Engineer: What surface does this antibody Fv cover on its target, bacterial SsrA-binding protein?

The target is: MEIVATNKKARFNYEIIEKIESGISLKGTEVKSVRNKNVSIGESYAQIKENEVFLHNLHISPYEQGNRENHDPVRVRKLLLHKQEIKKLVSKIQLKGLSLVPLSIYLRKGKVKIELAVGRGKRLVDKRESIKKRTIEREISRIVKK

The starting design is: VH: QVQLQESGPGLVKPSETLSLTCTVSGFSFDDSSNHWVRQAPGKGLEWLGVIYYNGFTYYNTPFTSRLTISVDTSKNQFSLKLSSVTAADTAVYYCARFSGSSGYHWGQGTLVTVSS VL: EIVLTQSPDFQSVTPKEKVTITCRASQSVKNGLHWYQQKPDQSPKLLIKHAKKLESGIPSRFSGSGSGTDFTLTINSLEAEDAATYYCQQVFTSLRTFGQGTKLEIK

A model of the two together, with the target as the first chain:
Amino acid sequence: MEIVATNKKARFNYEIIEKIESGISLKGTEVKSVRNKNVSIGESYAQIKENEVFLHNLHISPYEQGNRENHDPVRVRKLLLHKQEIKKLVSKIQLKGLSLVPLSIYLRKGKVKIELAVGRGKRLVDKRESIKKRTIEREISRIVKK
Amino acid sequence: QVQLQESGPGLVKPSETLSLTCTVSGFSFDDSSNHWVRQAPGKGLEWLGVIYYNGFTYYNTPFTSRLTISVDTSKNQFSLKLSSVTAADTAVYYCARFSGSSGYHWGQGTLVTVSS
Amino acid sequence: EIVLTQSPDFQSVTPKEKVTITCRASQSVKNGLHWYQQKPDQSPKLLIKHAKKLESGIPSRFSGSGSGTDFTLTINSLEAEDAATYYCQQVFTSLRTFGQGTKLEIK
């Protein structure tokens, strides 16, 4: 497994409840650009429409050795999940203010995958507590290593 | 050869809905995006919104409550409706289409005047 | 929203001289930036795509450079026909934005 890009904003803005692996429908030039790590996932979001999952604002740069008009870098892309998985996600995001959040894009067994999560938006108080917890954990780690 | 042509009324009364159609000729691709851009007299370009091949739309923030972009793939057309217009909506309206294989193509533009 | 700020707003230029126009983005757009030329009463015309790729049919005196937040359009030997307004556009996200424009006039 090789991580290509991570969505750093997602873990700051959301409490991650559950994760699922998804395929993604890509053009050949997009796969080549992803393998070259010419991709940005930080502005992306996932949306369910008509029992399918779509990934918005995934930026995949044009592949330089390909056709100059080879793909729209920010086109809306379909994610590949089993129907049972999609039904489960629909049920979860309808409840309790949960959202579907893309976390990373990676290569597994030569194929491009998206790490999706069911997440809950963090309040300002929760974000401060997350920062405080990491600070405390860092200080404890320094003490133990002595 | 891809060509785009805007059509619709050149004069619209305040508070009514501005309605334009862009006709695309030459070919049709499933993987395309269809844009509306306007330019008020003497002003810069203002991107209004886009509709993708799968029906998803994005609208520029000031227009989210008034703007609808739609597509009719059987006629190779996409349309703009802008409700509750005022004199500030007077502009040249351009349609544009992007396809990964054919690039960007712009219409000639059509002037729409909002006046009582 | 990603804001694009061009500089200068206006420039009076002499033929055969080198002209540079800048575009600064409020956040990184990597190479997702296009440059357009617009002459009076005409549709915008794409010059440079993806920061630095010259569009087919555009004269080689036009070039683009930069990435991230700072971008430059260069006209290496200005011709009279290059008098026009120039716009940058970010295409890094689905919600596109244009710069405010830079008008070039001939002295």

Analyst: It covers a patch of strands bearing Tyr45, Gln47, Lys49, Phe54 and His56, plus neighbouring loops, including Asn70 to Val76. All structures here are predicted, and every binding outcome is computed from them rather than measured. Numbering runs sequentially along each chain. Binder residues are marked VH or VL, and the rest are the target's.

Engineer: If VH G100V were the only difference from the starting design, would binding remain the same?

Analyst: No, it is predicted to decrease. The valine rests against Asn70 and His71, but the backbone hydrogen bond between VH Gly100 and Asn70 disappears. Glycine may allow a loop shape that a branched side chain resists. The starting design remains the parent sequence, the best so far.

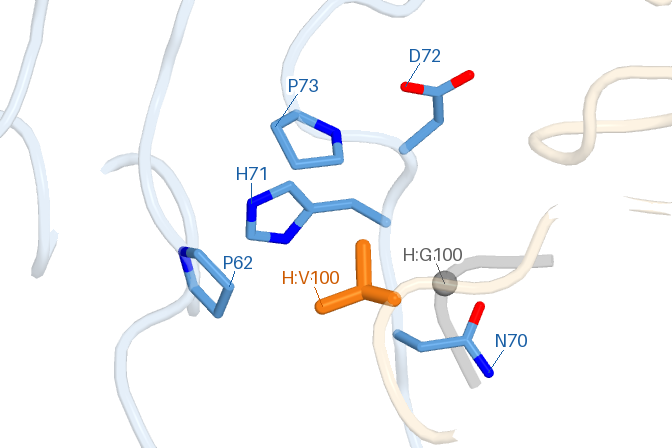
VH G100V near Asn70 and His71, with the old residue gray, the new one orange and target residues blue. In every panel, a dashed line is a polar contact in that particular model; the text goes by what most predictions agree on, which may be fewer bonds.

Engineer: True or false: VH Y58H/S101G with VL N31D strengthens binding.

Analyst: False; predicted binding is essentially unchanged, so the parent sequence stays. VH His58 keeps the tyrosine's hydrogen bonds to Tyr45 and His56 but no longer packs against Tyr45. VL Asp31 hydrogen-bonds to Ser61, which the asparagine only grazes, and VH position 101 remains marginal. Gains and losses may cancel.

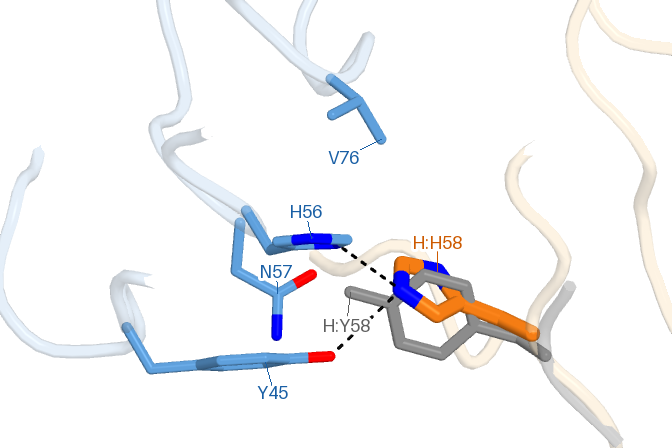
VH Y58H beside Tyr45 and His56.

Engineer: Is the variant combining VH G55Q/G103L and VL N31R a stronger binder?

Analyst: No, it's predicted to be weaker and is dropped. VH position 55 still just brushes Lys49, VH position 103 still has no lasting contact, and VL Arg31 loses the asparagine's faint touch on His59 and Ser61. These small changes don't explain the decline.

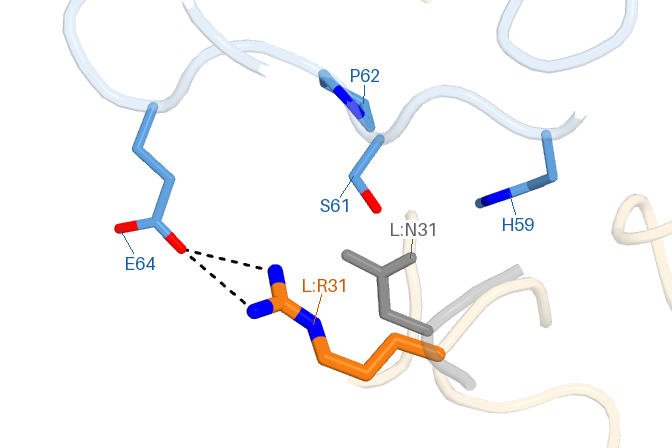
VL N31R near His59 and Ser61.

Engineer: True or false: VL H50I makes this a weaker binder.

Analyst: True, it becomes far weaker in the prediction and is not kept. Both side chains lie against Pro62, but with isoleucine the binder shifts on the target. A flat ring may seat against proline in a way that a branched chain cannot.

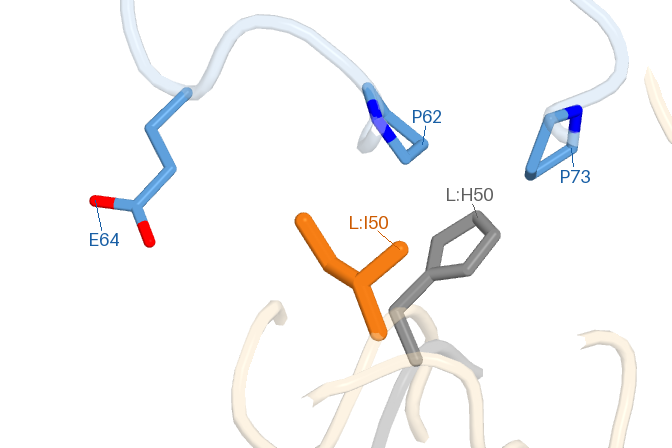
VL H50I with Pro62, Glu64 and Pro73.

Engineer: Describe how the VH D31W/G100H/S101H variant binds compared with the parent sequence.

Analyst: It is predicted to bind much more weakly and is discarded. In the parent sequence, VH Asp31 forms a salt bridge with Lys27, VH Gly100 bonds to the Asn70 backbone, and VH Ser101 skims Glu69. The variant cannot be placed reliably, so its contacts are unknown. Lost charge and added bulk are plausible causes, but no single mutation can be blamed.

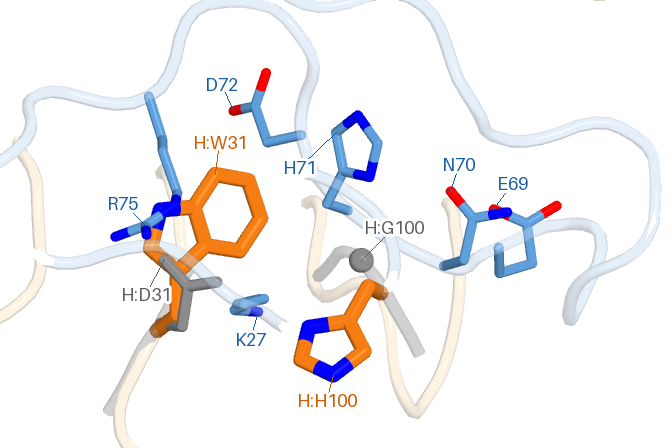
VH D31W/G100H overlaid on the earlier pose, near Lys27, Asn70 and His71.

Engineer: If VH N54Q/Y58H and VL N31D were the only differences, would binding remain the same?

Analyst: No, it is predicted to increase, and this becomes the parent sequence. VH Asn54 hardly reaches the target, whereas VH Gln54 lies against Phe54, hydrogen-bonds to the Val76 backbone, and bonds to Lys49 through its own backbone. VH His58 retains only the hydrogen bond to His56, and VL Asp31 again bonds to Ser61. Those two mutations also appear in the earlier neutral variant, which suggests that glutamine's longer reach matters, though no variant isolates it.

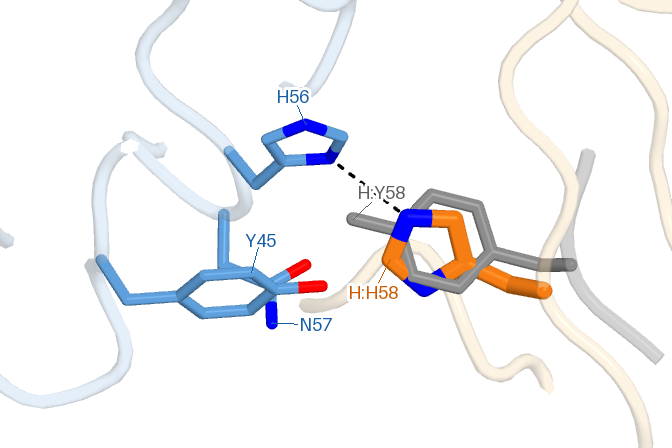
VH Y58H with Tyr45, His56 and Asn57.

Engineer: True or false: VH Y52H/S101M with VL D31F strengthens binding.

Analyst: False; modelled binding gets weaker, and the parent sequence stands. VH His52 meets Val76 as the tyrosine does, and VH Met101 stays peripheral. VL Phe31 gives up the hydrogen bond to Ser61 and finds no stable partner. That loss may contribute, despite a new salt bridge from VL Lys49 to Glu69, but the mutations' effects can't be separated.

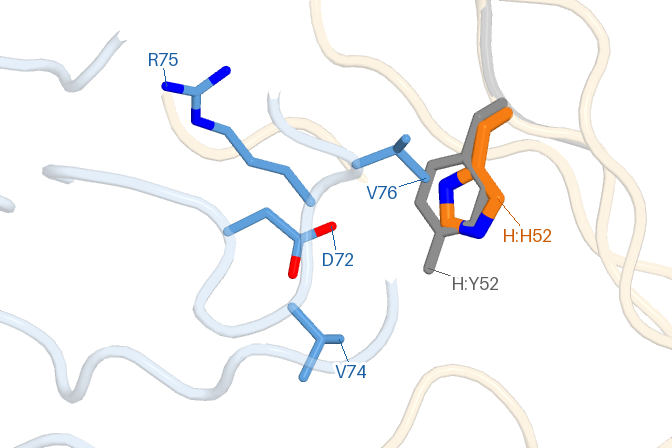
VH Y52H near Arg75 and Val76.

Engineer: Is the variant with VH Y52M/H58N and VL H50I a stronger binder?

Analyst: No, it's computed to be weaker and is set aside. VH Met52 preserves the Val76 contact, but VH Asn58 loses the hydrogen bond to His56. VL His50 now sits against both Pro62 and Pro73, while isoleucine reaches only Pro62. This fits the result for VL H50I alone, although the VH mutations may also matter.

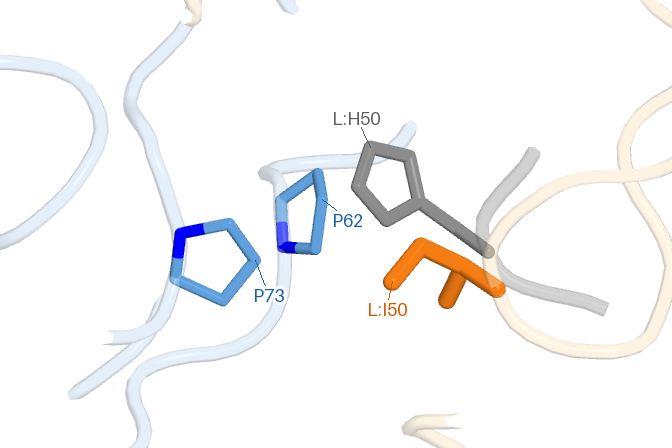
VL H50I beside Pro62 and Pro73.

Engineer: True or false: VH Q54W weakens binding.

Analyst: True, predicted binding falls sharply, so the glutamine stays. Tryptophan keeps the backbone bond to Lys49 and leans on Val76, but loses the Phe54 packing and the hydrogen bond to the Val76 backbone. This spot seems to suit a slender side chain with a polar tip long enough to reach that backbone.

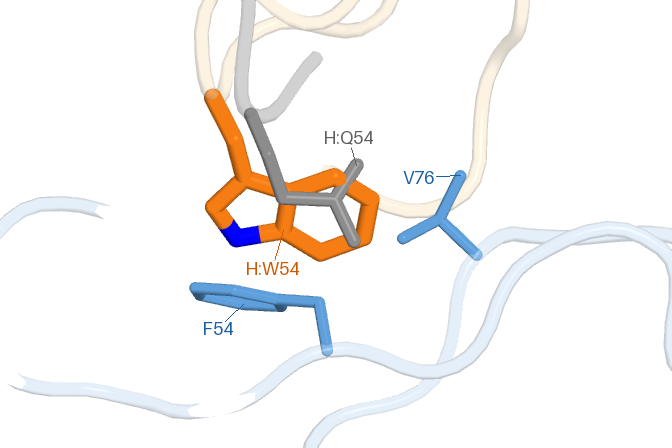
VH Q54W with Phe54 and Val76.

Engineer: How does the VH F98V variant bind compared with the parent sequence?

Analyst: It is predicted to bind more tightly and becomes the new parent sequence. VH Phe98 presses against Asp72, which valine scarcely touches. Meanwhile VH Ser101 gains packing and a backbone-to-backbone hydrogen bond with Asn70, and VH Asp31 settles against Lys27 again. Removing a large nonpolar ring beside a carboxylate may let CDR-H3 fit the target loop better.

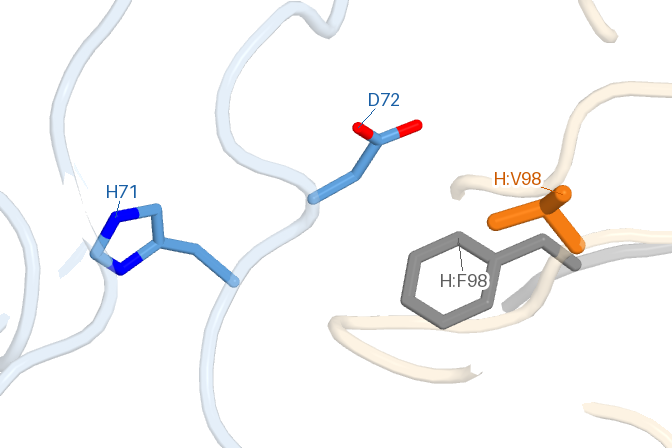
VH F98V near His71 and Asp72.

Engineer: If VH F56E were the only change, would binding stay the same?

Analyst: No, it is expected to decrease greatly, so the mutation is rejected. VH Phe56 nestles among Gln47, Lys49, Phe54, His56 and Val76. Glutamate reaches only His56 and Val76, and VH Gln54 loses its bond to the Val76 backbone. A charged group is probably a poor substitute for a ring covering this partly nonpolar patch.

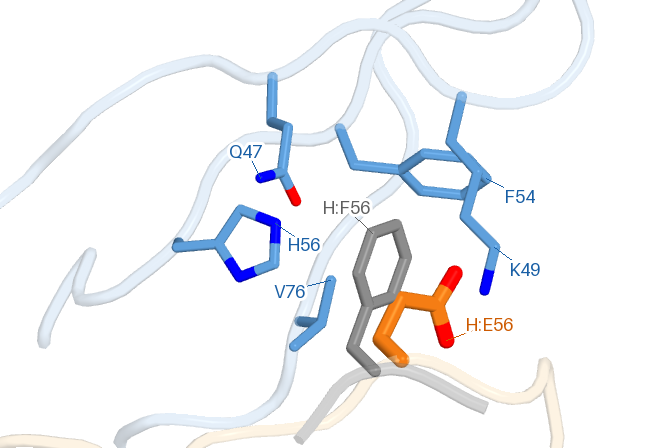
VH F56E with Gln47, Lys49, Phe54, His56 and Val76.

Engineer: True or false: VH G100K strengthens binding.

Analyst: False; computed binding gets weaker, and glycine is retained. Where glycine now touches the target only lightly, lysine packs against Lys27, Glu69 and His71 and forms a salt bridge with Glu69. However, VH Ser101 loses its packing and backbone bond with Asn70. As with valine here, the added side chain appears to cost the loop its hold on Asn70.

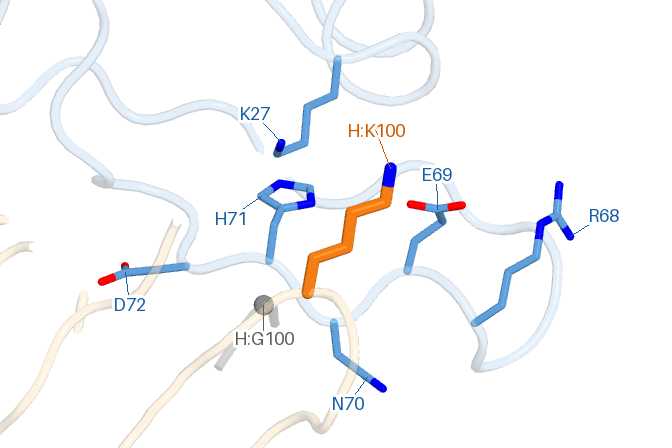
VH G100K near Lys27, Glu69, Asn70 and His71.

Engineer: Is the VH F56A variant a stronger binder?

Analyst: No, it's predicted to be far weaker, and phenylalanine stays. Alanine leaves only glancing contact with His56 and Val76, and VH Gln54 loses its backbone bond to Lys49. Since both a small neutral residue and a charged one fare badly, the ring's broad packing is probably what counts.

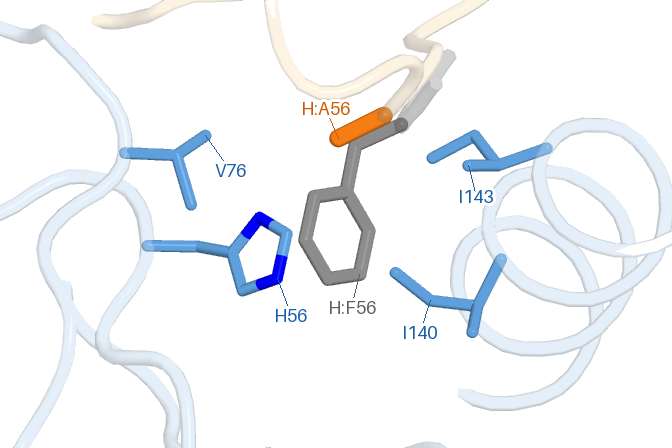
VH F56A with His56 and Val76, the old binder overlaid on the new pose.

Engineer: True or false: VL G32Y makes this a weaker binder.

Analyst: True, it is modelled as much weaker and is not carried forward. VL Gly32 just grazes His59, while tyrosine contacts His59, Ser61, Pro62 and Pro73 and hydrogen-bonds to Ser61. Yet VH Ser101 lets go of Asn70, and VL Gln27 loses its bond to Glu43. The ring may act as a wedge, gaining local contacts at the expense of the wider fit.

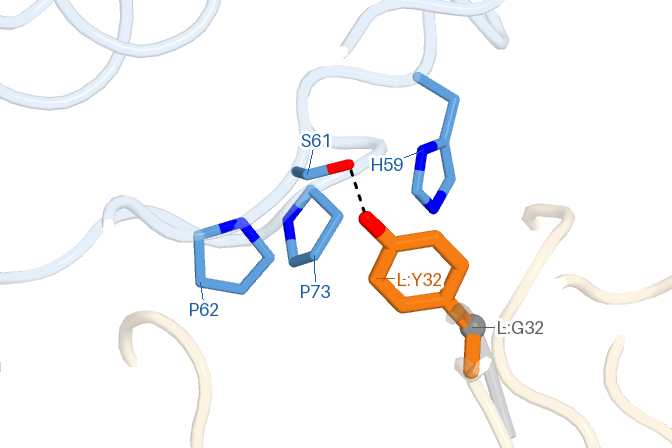
VL G32Y with His59, Ser61, Pro62 and Pro73.

Engineer: Which design is best overall?

Analyst: The one carrying VH N54Q/Y58H/F98V and VL N31D. It is predicted to bind far better than the start, with a confidently modelled interface.

Its sequence is: VH: QVQLQESGPGLVKPSETLSLTCTVSGFSFDDSSNHWVRQAPGKGLEWLGVIYYQGFTHYNTPFTSRLTISVDTSKNQFSLKLSSVTAADTAVYYCARVSGSSGYHWGQGTLVTVSS VL: EIVLTQSPDFQSVTPKEKVTITCRASQSVKDGLHWYQQKPDQSPKLLIKHAKKLESGIPSRFSGSGSGTDFTLTINSLEAEDAATYYCQQVFTSLRTFGQGTKLEIK

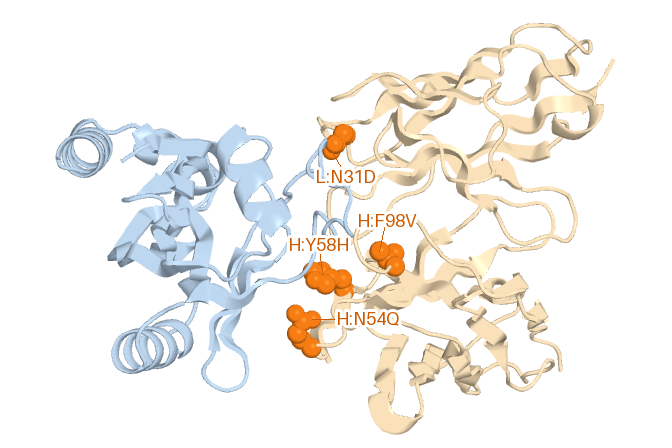
The final complex, with the target pale blue, the binder pale orange and the side chains that differ from the start as orange spheres.

Engineer: What does this target want from a binder?

Analyst: On the strands, the predictions favor an aromatic ring at VH position 56 and a long polar glutamine at VH position 54, with VH His58 hydrogen-bonding to His56. Beside Asn70 and Asp72, they favor a compact CDR-H3, with VH Val98 and VH Gly100 apparently leaving VH Ser101 free to pair with the target backbone.

They also favor the ring of VL His50 against Pro62 and Pro73, and glycine at VL position 32. The modelled interface is completed by VH Tyr52 on Val76, VL Phe92 and VL Thr93 around Glu43, and polar links from VH Asp31 to Lys27 and Arg75, VL Gln27 to Glu43, VL Asp31 to Ser61, and VL Ser94 to Asn57.

The predictions argue against removing the rings of VH Phe56 or VL His50, placing tryptophan at VH position 54, or adding bulk at VH Gly100 or VL Gly32, even when the larger side chain makes new contacts of its own.